Target, an N-acetyltransferase domain-containing protein from leotiomyceta (possibly one domain of it): MAHMSSQTWQRDDFYISTDSSSIPLQQLNELFGQEDFSWGKPLAESQLRAMMDSSVCFALFKGHPSAAAPQLVGLGRWITDHVTVVYVNDIYVNKEYRGMGLARWMLECMDDKLKMLPDLRGTIMIVEKDTPTEQLYRKHFAMEDLAAPSILLDRKGPGSTS

Starting binder, a 126-residue nanobody numbered sequentially: EVQLLESGGGLVQAGDSLRLSCAASGRTFSIGKMGWFRQAPGKEREFVAAIYWKDGSTYYADSVKGRFTISRDNAKNTVYLQMNSLKPEDTAIYYCAARESVHGLMPSGGVEYRYWGQGTQVTVSS

A model of the two together, with the target as the first chain:
């Protein structure tokens, strides 16, 4: 199987897990329904499961991994073939838990997993320019501008919020 | 650049209603969402309500659900906050806020709201 094993990282009162079976679907949709989750919206559960099955989800939880009831407080998501390309999407931390370095920690966990892909050609993300978030990704996730003469082209889909 | 101007604040009794308005001017074609925040003395500014410009989707803080309604008038580039069943706890300066549309493939937004009004005082007496 080309999939990487699920992995858990723990820091203080938080943990990050890539085990998609551990993510409560209702809590994931509540996260997608937050006012400041401006790039997407909640999905029907069948579509949400399809999305998760085709992704690597870095789920951020408050508490301990052995706790009976998981509390999802953030997300990072990869769309990937597990070999050659990673597209990074849906990095989010609930407002109550911002300013604690949790997004940076999630990027560190992602970097650990990227280093396990010896045939990786590239990692791609779209970010709002001239923001602290852009600087975070450049400084702590080694993201750079697309090299000339390449350009990025996109086509909006029916689910676009713009 | 977008400029925001709030109006409609005032002094009312508990149980009363008020309607706040926020008129947007400038480069309004780029607005993706608008919202209302409030700040009571000694407290942090908190989210109240938001509306997405294109599809009209609305969001509310738990503390105001069922009592407050955000709406928009596209022709006037104006959003409204209808506040019913006001409580003393709703006393605050209310700020209008806005930001541009974001790409649906961005992993996270930069600033949550880029443009802010000067605020309008709402005081609810017992």
């Amino acid at each position: 199987m080309a999939h990487m094993s699920s992995q858990t990282w723990q820091r203080d009162d938080f943990y990050i897990s890539t085990d998609s079976s551990s993510i409560p679907l209702q809590q994931l949709n509540e996260l997608f329904g937050q006012e400041d989750f401006s790039w997407g919206k909640p999905l029907a559960e069948s579509q949400l499961r399809a999305m998760m099955d085709s992704s690597v989800c870095f789920a951020l939880f408050k508490g301990h991994p052995s706790a009976a009831a998981p509390q999802l407080v953030g997300l990072g998501r990869w769309i990937t073939d597990h070999v050659t390309v990673v597209y990074v999407n849906d990095i989010y931390v609930n407002k109550e838990y911002r300013g604690m370095g949790l997004a940076r920690w999630m990027l560190e966990c992602m970097d650990d997993k990227l280093k396990m892909l010896p045939d990786l050609r590239g990692t791609i993300m779209i970010v709002e320019k001239d923001t602290p978030t852009e600087q975070l990704y450049r400084k702590h996730f080694a993201m750079e501008d697309l090299a000339a003469p390449s350009i990025l082209l996109d086509r909006k889909g029916p689910g676009s919020t713009s | 650049e977008v400029q925001l101007l709030e109006s409609g604040g005032g002094l009312v009794q508990a149980g009363d209603s008020l309607r706040l308005s926020c008129a947007a001017s400038g480069r309004t074609f780029s607005i993706g969402k608008m919202g209302w925040f409030r700040q009571a003395p000694g407290k942090e500014r908190e989210f109240v309500a938001a509306i997405y410009w294109k599809d009209g989707s609305t969001y509310y803080a738990d503390s105001v659900k069922g009592r407050f309604t955000i709406s928009r008038d596209n022709a006037k580039n104006t959003v409204y906050l209808q506040m019913n069943s006001l409580k003393p706890e709703d006393t605050a300066i209310y700020y209008c806020a806005a930001r541009e549309s974001v790409h649906g493939l961005m992993p996270s937004g930069g600033v949550e709201y880029r443009y802010w009004g000067q605020g309008t005082q709402v005081t609810v007496s017992s």

The target site comprised strand residues Tyr87 to Asn89, helix residues Gly33, Thr133 and Tyr137, and loops including Gln34 to Trp39, Asp90 and Ile91, Met125 to Glu128, and the C-terminal stretch from Asp154 to Ser162. All structures and binding outcomes here were predicted, with no affinity measurements behind them. The starting nanobody could not be placed reliably on the target.

## Trial 1

L105F/Y113F, in the binder's CDR3, gave a poorer predicted binder than the start. One mutation enlarged a hydrophobic side chain and the other removed a hydroxyl, but neither design had a dependable pose to explain the decline.

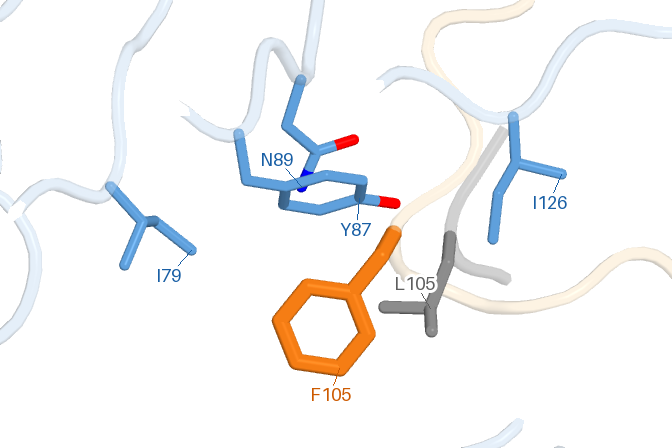
L105F near target Tyr87, Asn89 and Ile126, with the old side chain gray, the new one orange and target residues blue. The close-ups each come from a single predicted structure, whose polar contacts are dashed; a bond that most other predictions lack is treated as absent in the text.

## Trial 2

With G109D/R114K, also in CDR3, predicted binding was reduced. The pair replaced a flexible glycine with an acid and exchanged one basic residue for another. Placement remained too uncertain to interpret.

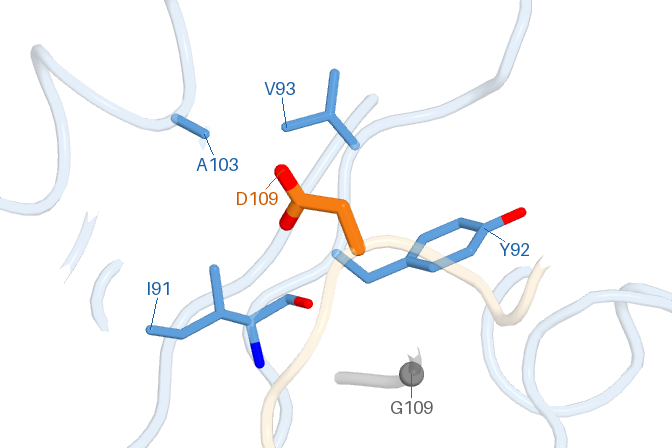
G109D near target Ile91, Tyr92 and Val93, with the old binder laid onto the new pose.

## Trial 3

V102S/H103V was less likely to bind, by the model. These CDR3 neighbours moved in opposite directions in polarity, again without yielding trustworthy contacts.

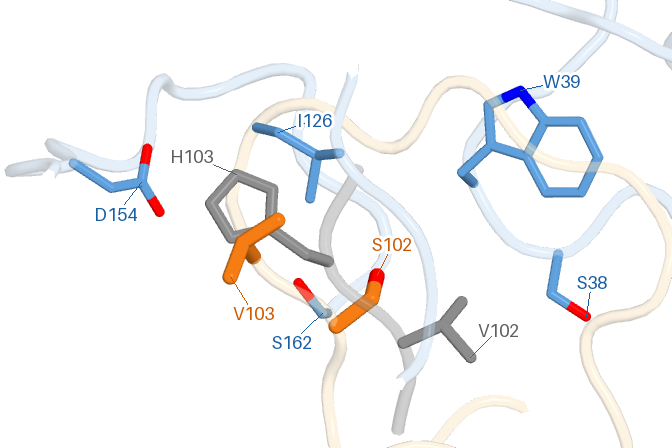
V102S/H103V with target Ser38, Trp39, Ile126 and Asp154.

## Trial 4

S57N left predicted binding essentially unchanged. This polar exchange in CDR2 did not settle the pose, and the starting design remained the running best.

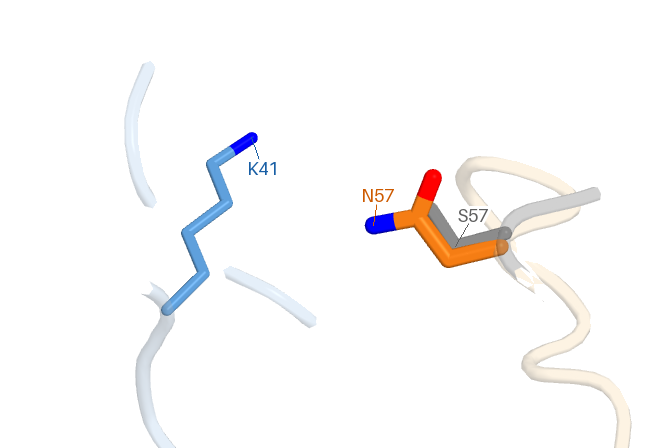
S57N beside target Lys41.

## Trial 5

P107A, in CDR3, improved predicted binding and became the running best. The nanobody now adopted a defined pose, in which Ala107 lay against target Val88 and Met125 and formed backbone-to-backbone hydrogen bonds with Asp90, Ile91 and Ile126. Proline has no amide hydrogen to donate and restricts backbone geometry, so its removal probably let the loop pair with the target's main chain.

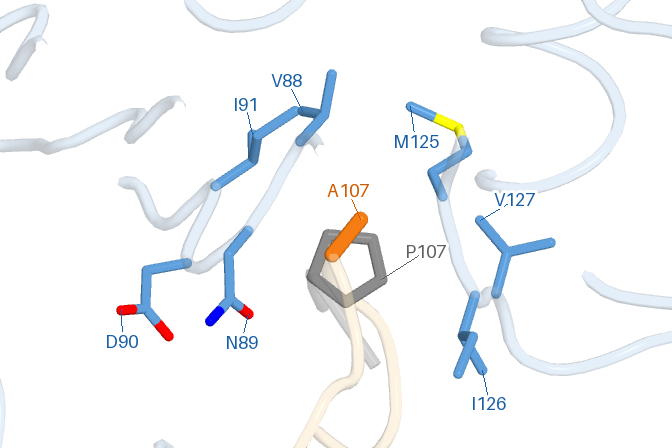
P107A among target Val88, Asp90, Ile91, Met125 and Ile126.

## Trial 6

Y59G was a much poorer predicted binder than the running best. Tyr59 in CDR2 had rested against target Glu35, and with glycine there the defined pose was lost. The ring may have helped hold that target loop, although glycine could also have loosened the nanobody's own structure.

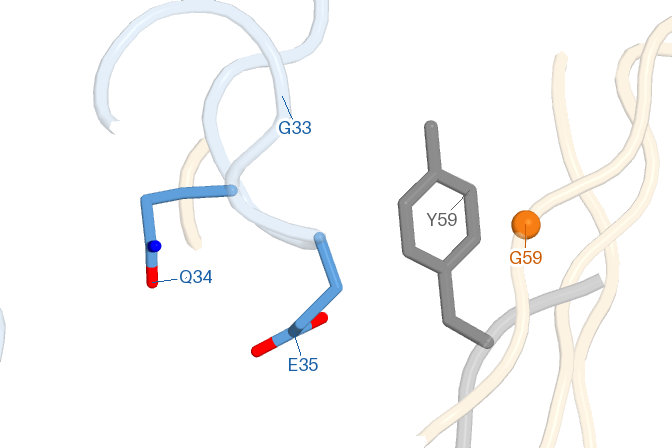
Y59G with target Gly33, Gln34 and Glu35.

## Trial 7

Predicted binding fell sharply with K33T/Y52W. Binder Lys33, in CDR1, had formed a salt bridge with target Glu35 and hydrogen bonds to its backbone and to Ser38. Tyr52, in CDR2, had also bonded to the Glu35 backbone. The mutant had no reliable pose, perhaps because threonine removed the complementary charge, because tryptophan was too bulky, or both.

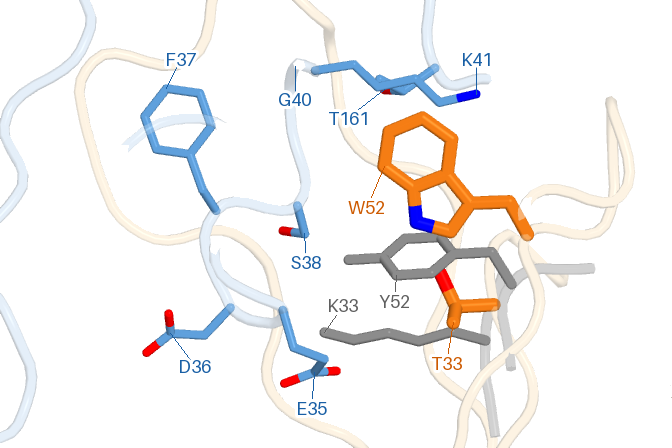
K33T/Y52W near target Glu35, Asp36, Phe37 and Ser38.

## Trial 8

Y52K/G104D was expected to enhance affinity, and both mutations entered the running best. Binder Lys52 gave up the tyrosine's hydrogen bond to target Glu35 and only grazed Phe37, Ser38 and Gly40. In CDR3, Gly104 had merely brushed target Trp39, whereas Asp104 hydrogen-bonded to Ser160, Thr161 and Ser162. A carboxylate is a good acceptor for this hydroxyl-rich tail, which offered a plausible explanation, but neither mutation was tested alone.

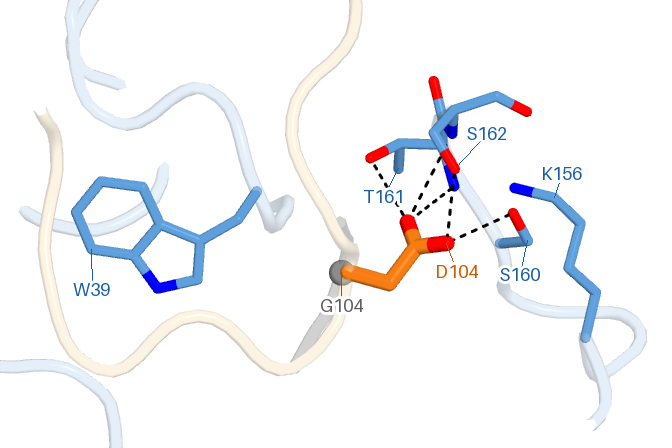
G104D with target Trp39, Lys156, Ser160, Thr161 and Ser162.

## Trial 9

K52Y/H103R made the nanobody far less likely to bind, by the model. The restored Tyr52 regained its bond to the target Glu35 backbone. In CDR3, His103 had touched target Ile126 and hydrogen-bonded to Asp154, whereas Arg103 formed a salt bridge with Asp154 and lay against the like-charged Lys156. Binder Val102 and Leu105 lost their packing on target Trp39 and Tyr87, respectively. The longer arginine may have shifted CDR3, though its effect could not be separated from the reversion.

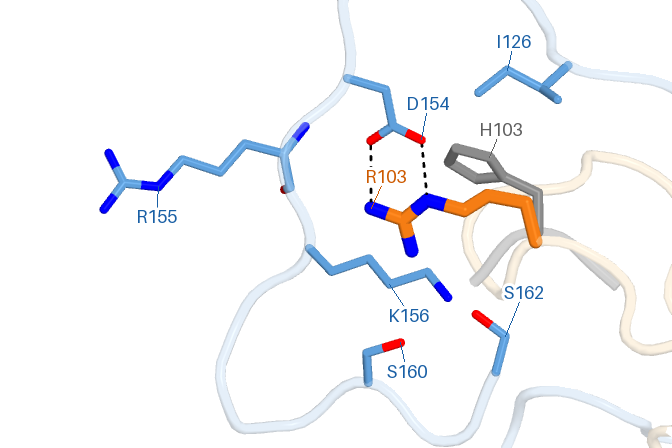
H103R with target Ile126, Asp154 and Lys156.

## Trial 10

L105T/G109V reduced predicted binding. Binder Thr105 kept the leucine's packing and backbone hydrogen bond with target Tyr87 and added another bond to it. Gly109 had bonded through its backbone to target Thr133, but Val109 engaged Val93 and Arg98 instead. Meanwhile, binder Ala107 lost its backbone pairing with target Asp90 and Ile91, suggesting that a branched residue at 109 may have pulled the loop out of position.

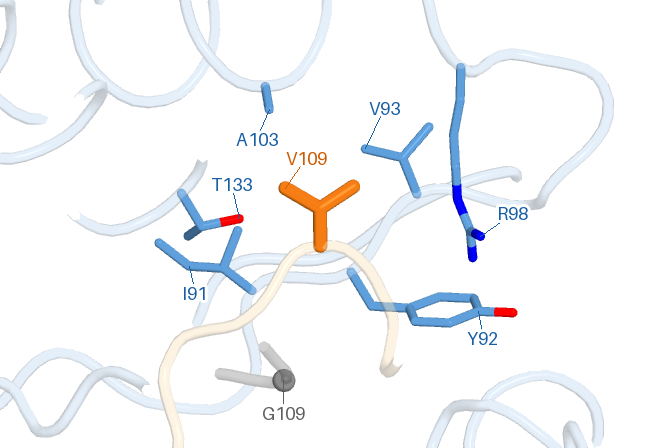
G109V near target Val93, Arg98 and Thr133, with the old binder laid onto the new pose.

## Trial 11

D104F/A107Q was expected to reduce affinity substantially. Binder Phe104 lay along target Asp154 to Lys156 and lost all of the aspartate's hydrogen bonds to the tail. Gln107 retained backbone pairing with target Ile91 and Ile126 and added bonds to Tyr87 through Asp90, but neighbouring Met106 lost its bond to target Trp39. Either the missing carboxylate or crowding at 107 could have outweighed the new contacts.

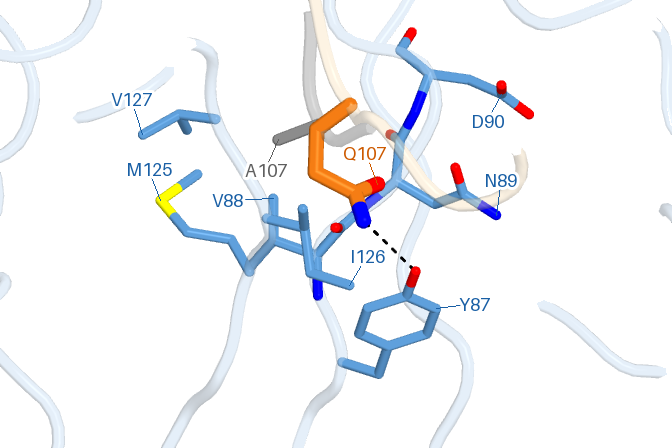
A107Q among target Tyr87 to Asp90, Met125 and Ile126.

## Trial 12

L105Y/Y113R was a poorer predicted binder. Tyr105 kept the backbone bond to target Tyr87, but its side chain packed against Ile126 and Asp154 instead, hydrogen-bonding to the latter. Binder Tyr113 had packed on and hydrogen-bonded to target Glu35. Arg113 turned to a salt bridge with Glu128, while binder Arg114 switched from Glu128 to Glu35. The arginines thus traded partners, with no evident compensation for the lost tyrosine.

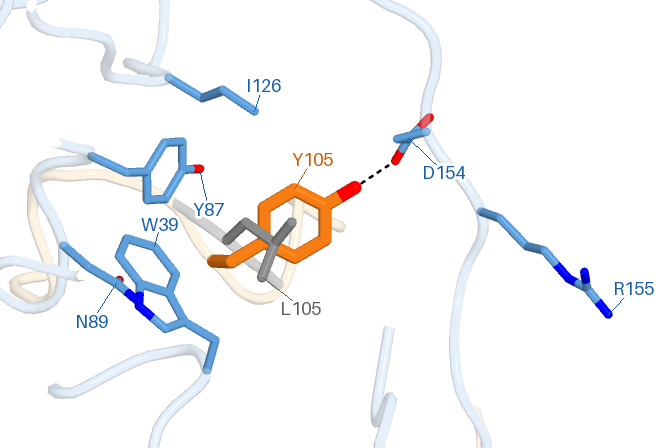
L105Y with target Tyr87, Ile126 and Asp154.

## Trial 13

L105D alone lowered predicted binding. Like leucine, Asp105 contacted target Tyr87 through both packing and a backbone bond, and binder Met106 even gained backbone pairing with target Asp90. The contacts therefore did not explain the result. One possibility was the cost of shielding a charge from water beside an aromatic ring.

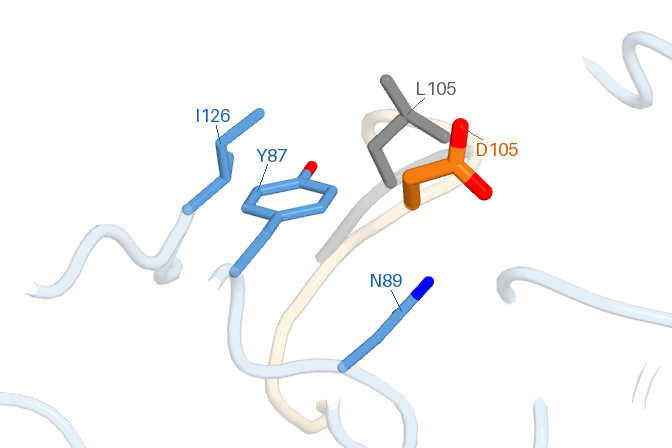
L105D with target Tyr87, Asn89 and Ile126.

## Trial 14

By the model, L105Y/Y113A was less likely to bind than the running best. Binder Tyr105 held on to target Tyr87 and also reached Ile126, while Ala113 made no lasting contact with the target. As in trial 12, the tyrosine's hold on target Glu35 was gone, but both trials also carried Tyr105, so the cause remained ambiguous.

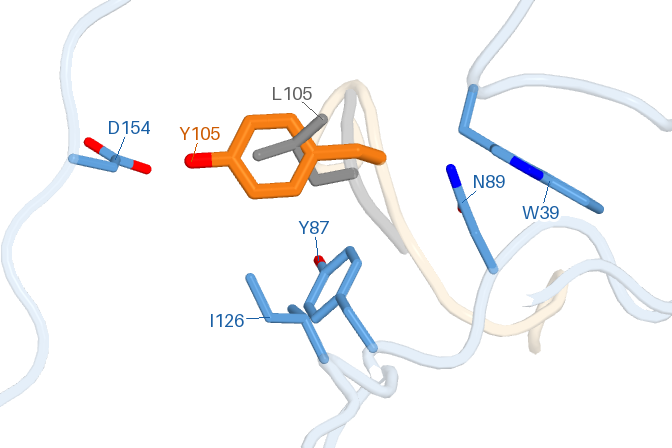
L105Y with target Trp39, Tyr87 and Ile126.

## Trial 15

D55I/L105N produced a better predicted binder and was carried forward as the running best. In CDR2, Asp55 had made no persistent target contact, whereas Ile55 packed against target Thr161, whose methyl group offers a small nonpolar surface. Asn105 preserved the leucine's contacts with target Tyr87 without the charge of aspartate. Binder Lys52 gained hydrogen bonds to the backbone of target Gln34 and Glu35, while Lys33 lost its hydrogen bonds to that loop but kept its salt bridge. The gain could not be assigned to either mutation alone.

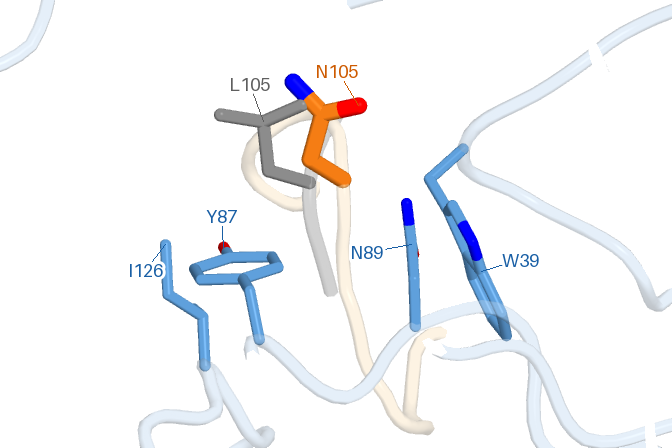
L105N with target Trp39, Tyr87, Asn89 and Ile126.

## Trial 16

K52F/S57N was expected to reduce affinity. Binder Lys52 had donated hydrogen bonds to the backbone of target Gln34, Glu35 and Phe37, which phenylalanine could not do, and Phe52 simply leaned on Gly40. Asn57 bonded to the Gly40 backbone, where serine had made no steady contact. Binder Met106 also lost its hold on target Trp39. Losing the lysine seemed the likelier cause, although S57N had been tested alone only in the unplaced starting design.

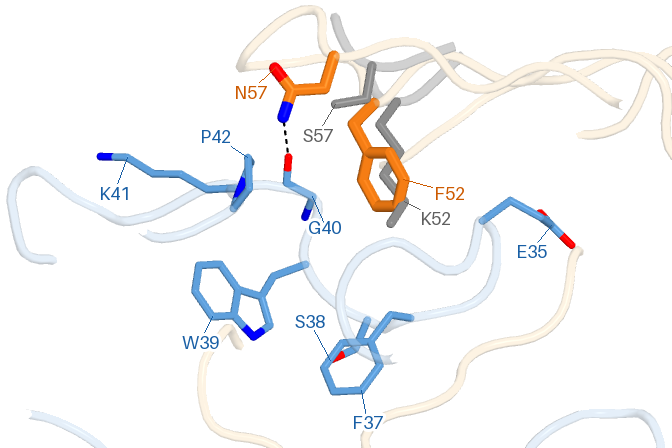
K52F/S57N near target Glu35, Phe37 and Gly40.

## The final design

The overall best came from trial 15 and carried Y52K/D55I/G104D/L105N/P107A. It was a far better predicted binder than the start, with a moderately confident interface.

Final sequence: EVQLLESGGGLVQAGDSLRLSCAASGRTFSIGKMGWFRQAPGKEREFVAAIKWKIGSTYYADSVKGRFTISRDNAKNTVYLQMNSLKPEDTAIYYCAARESVHDNMASGGVEYRYWGQGTQVTVSS

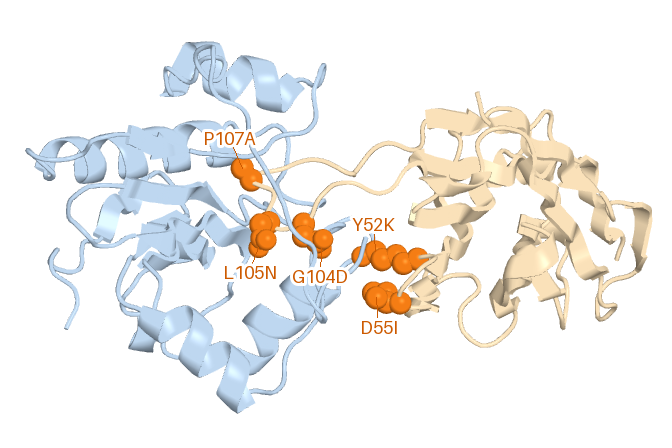
The final complex, with the target pale blue, the binder pale orange and side chains differing from the start as orange spheres.

The predictions favored a CDR3 able to pair its backbone with the target. Binder Met106, Ala107 and Ser108 bonded to the main chain of target Asp90, Ile91, Ile126 and Glu128, with Met106 also packing on Trp39 and Ser108 hydrogen-bonding to Thr133 and Tyr137. Alanine in place of proline at 107 was the only improvement traced to a single mutation, and the best design kept glycine at 109.

On either side, the predictions favored complementary chemistry. Target Glu35 and its loop were held by binder lysines at 33 and 52 and tyrosines at 59 and 113. The target tail took a carboxylate at binder position 104, which also formed a salt bridge with Lys156, and a nonpolar side chain at 55. Neutral asparagine at 105 was accommodated beside target Tyr87.

The clearest choices to avoid were Pro107, Gly59 and Asp105. Bulky replacements at 52, 103 to 105, 107 and 109, and removal of Lys33 or Tyr113, also accompanied poorer predicted binding, but only in paired mutations. New salt bridges or hydrogen bonds often failed to improve the prediction when existing CDR3 contacts were lost.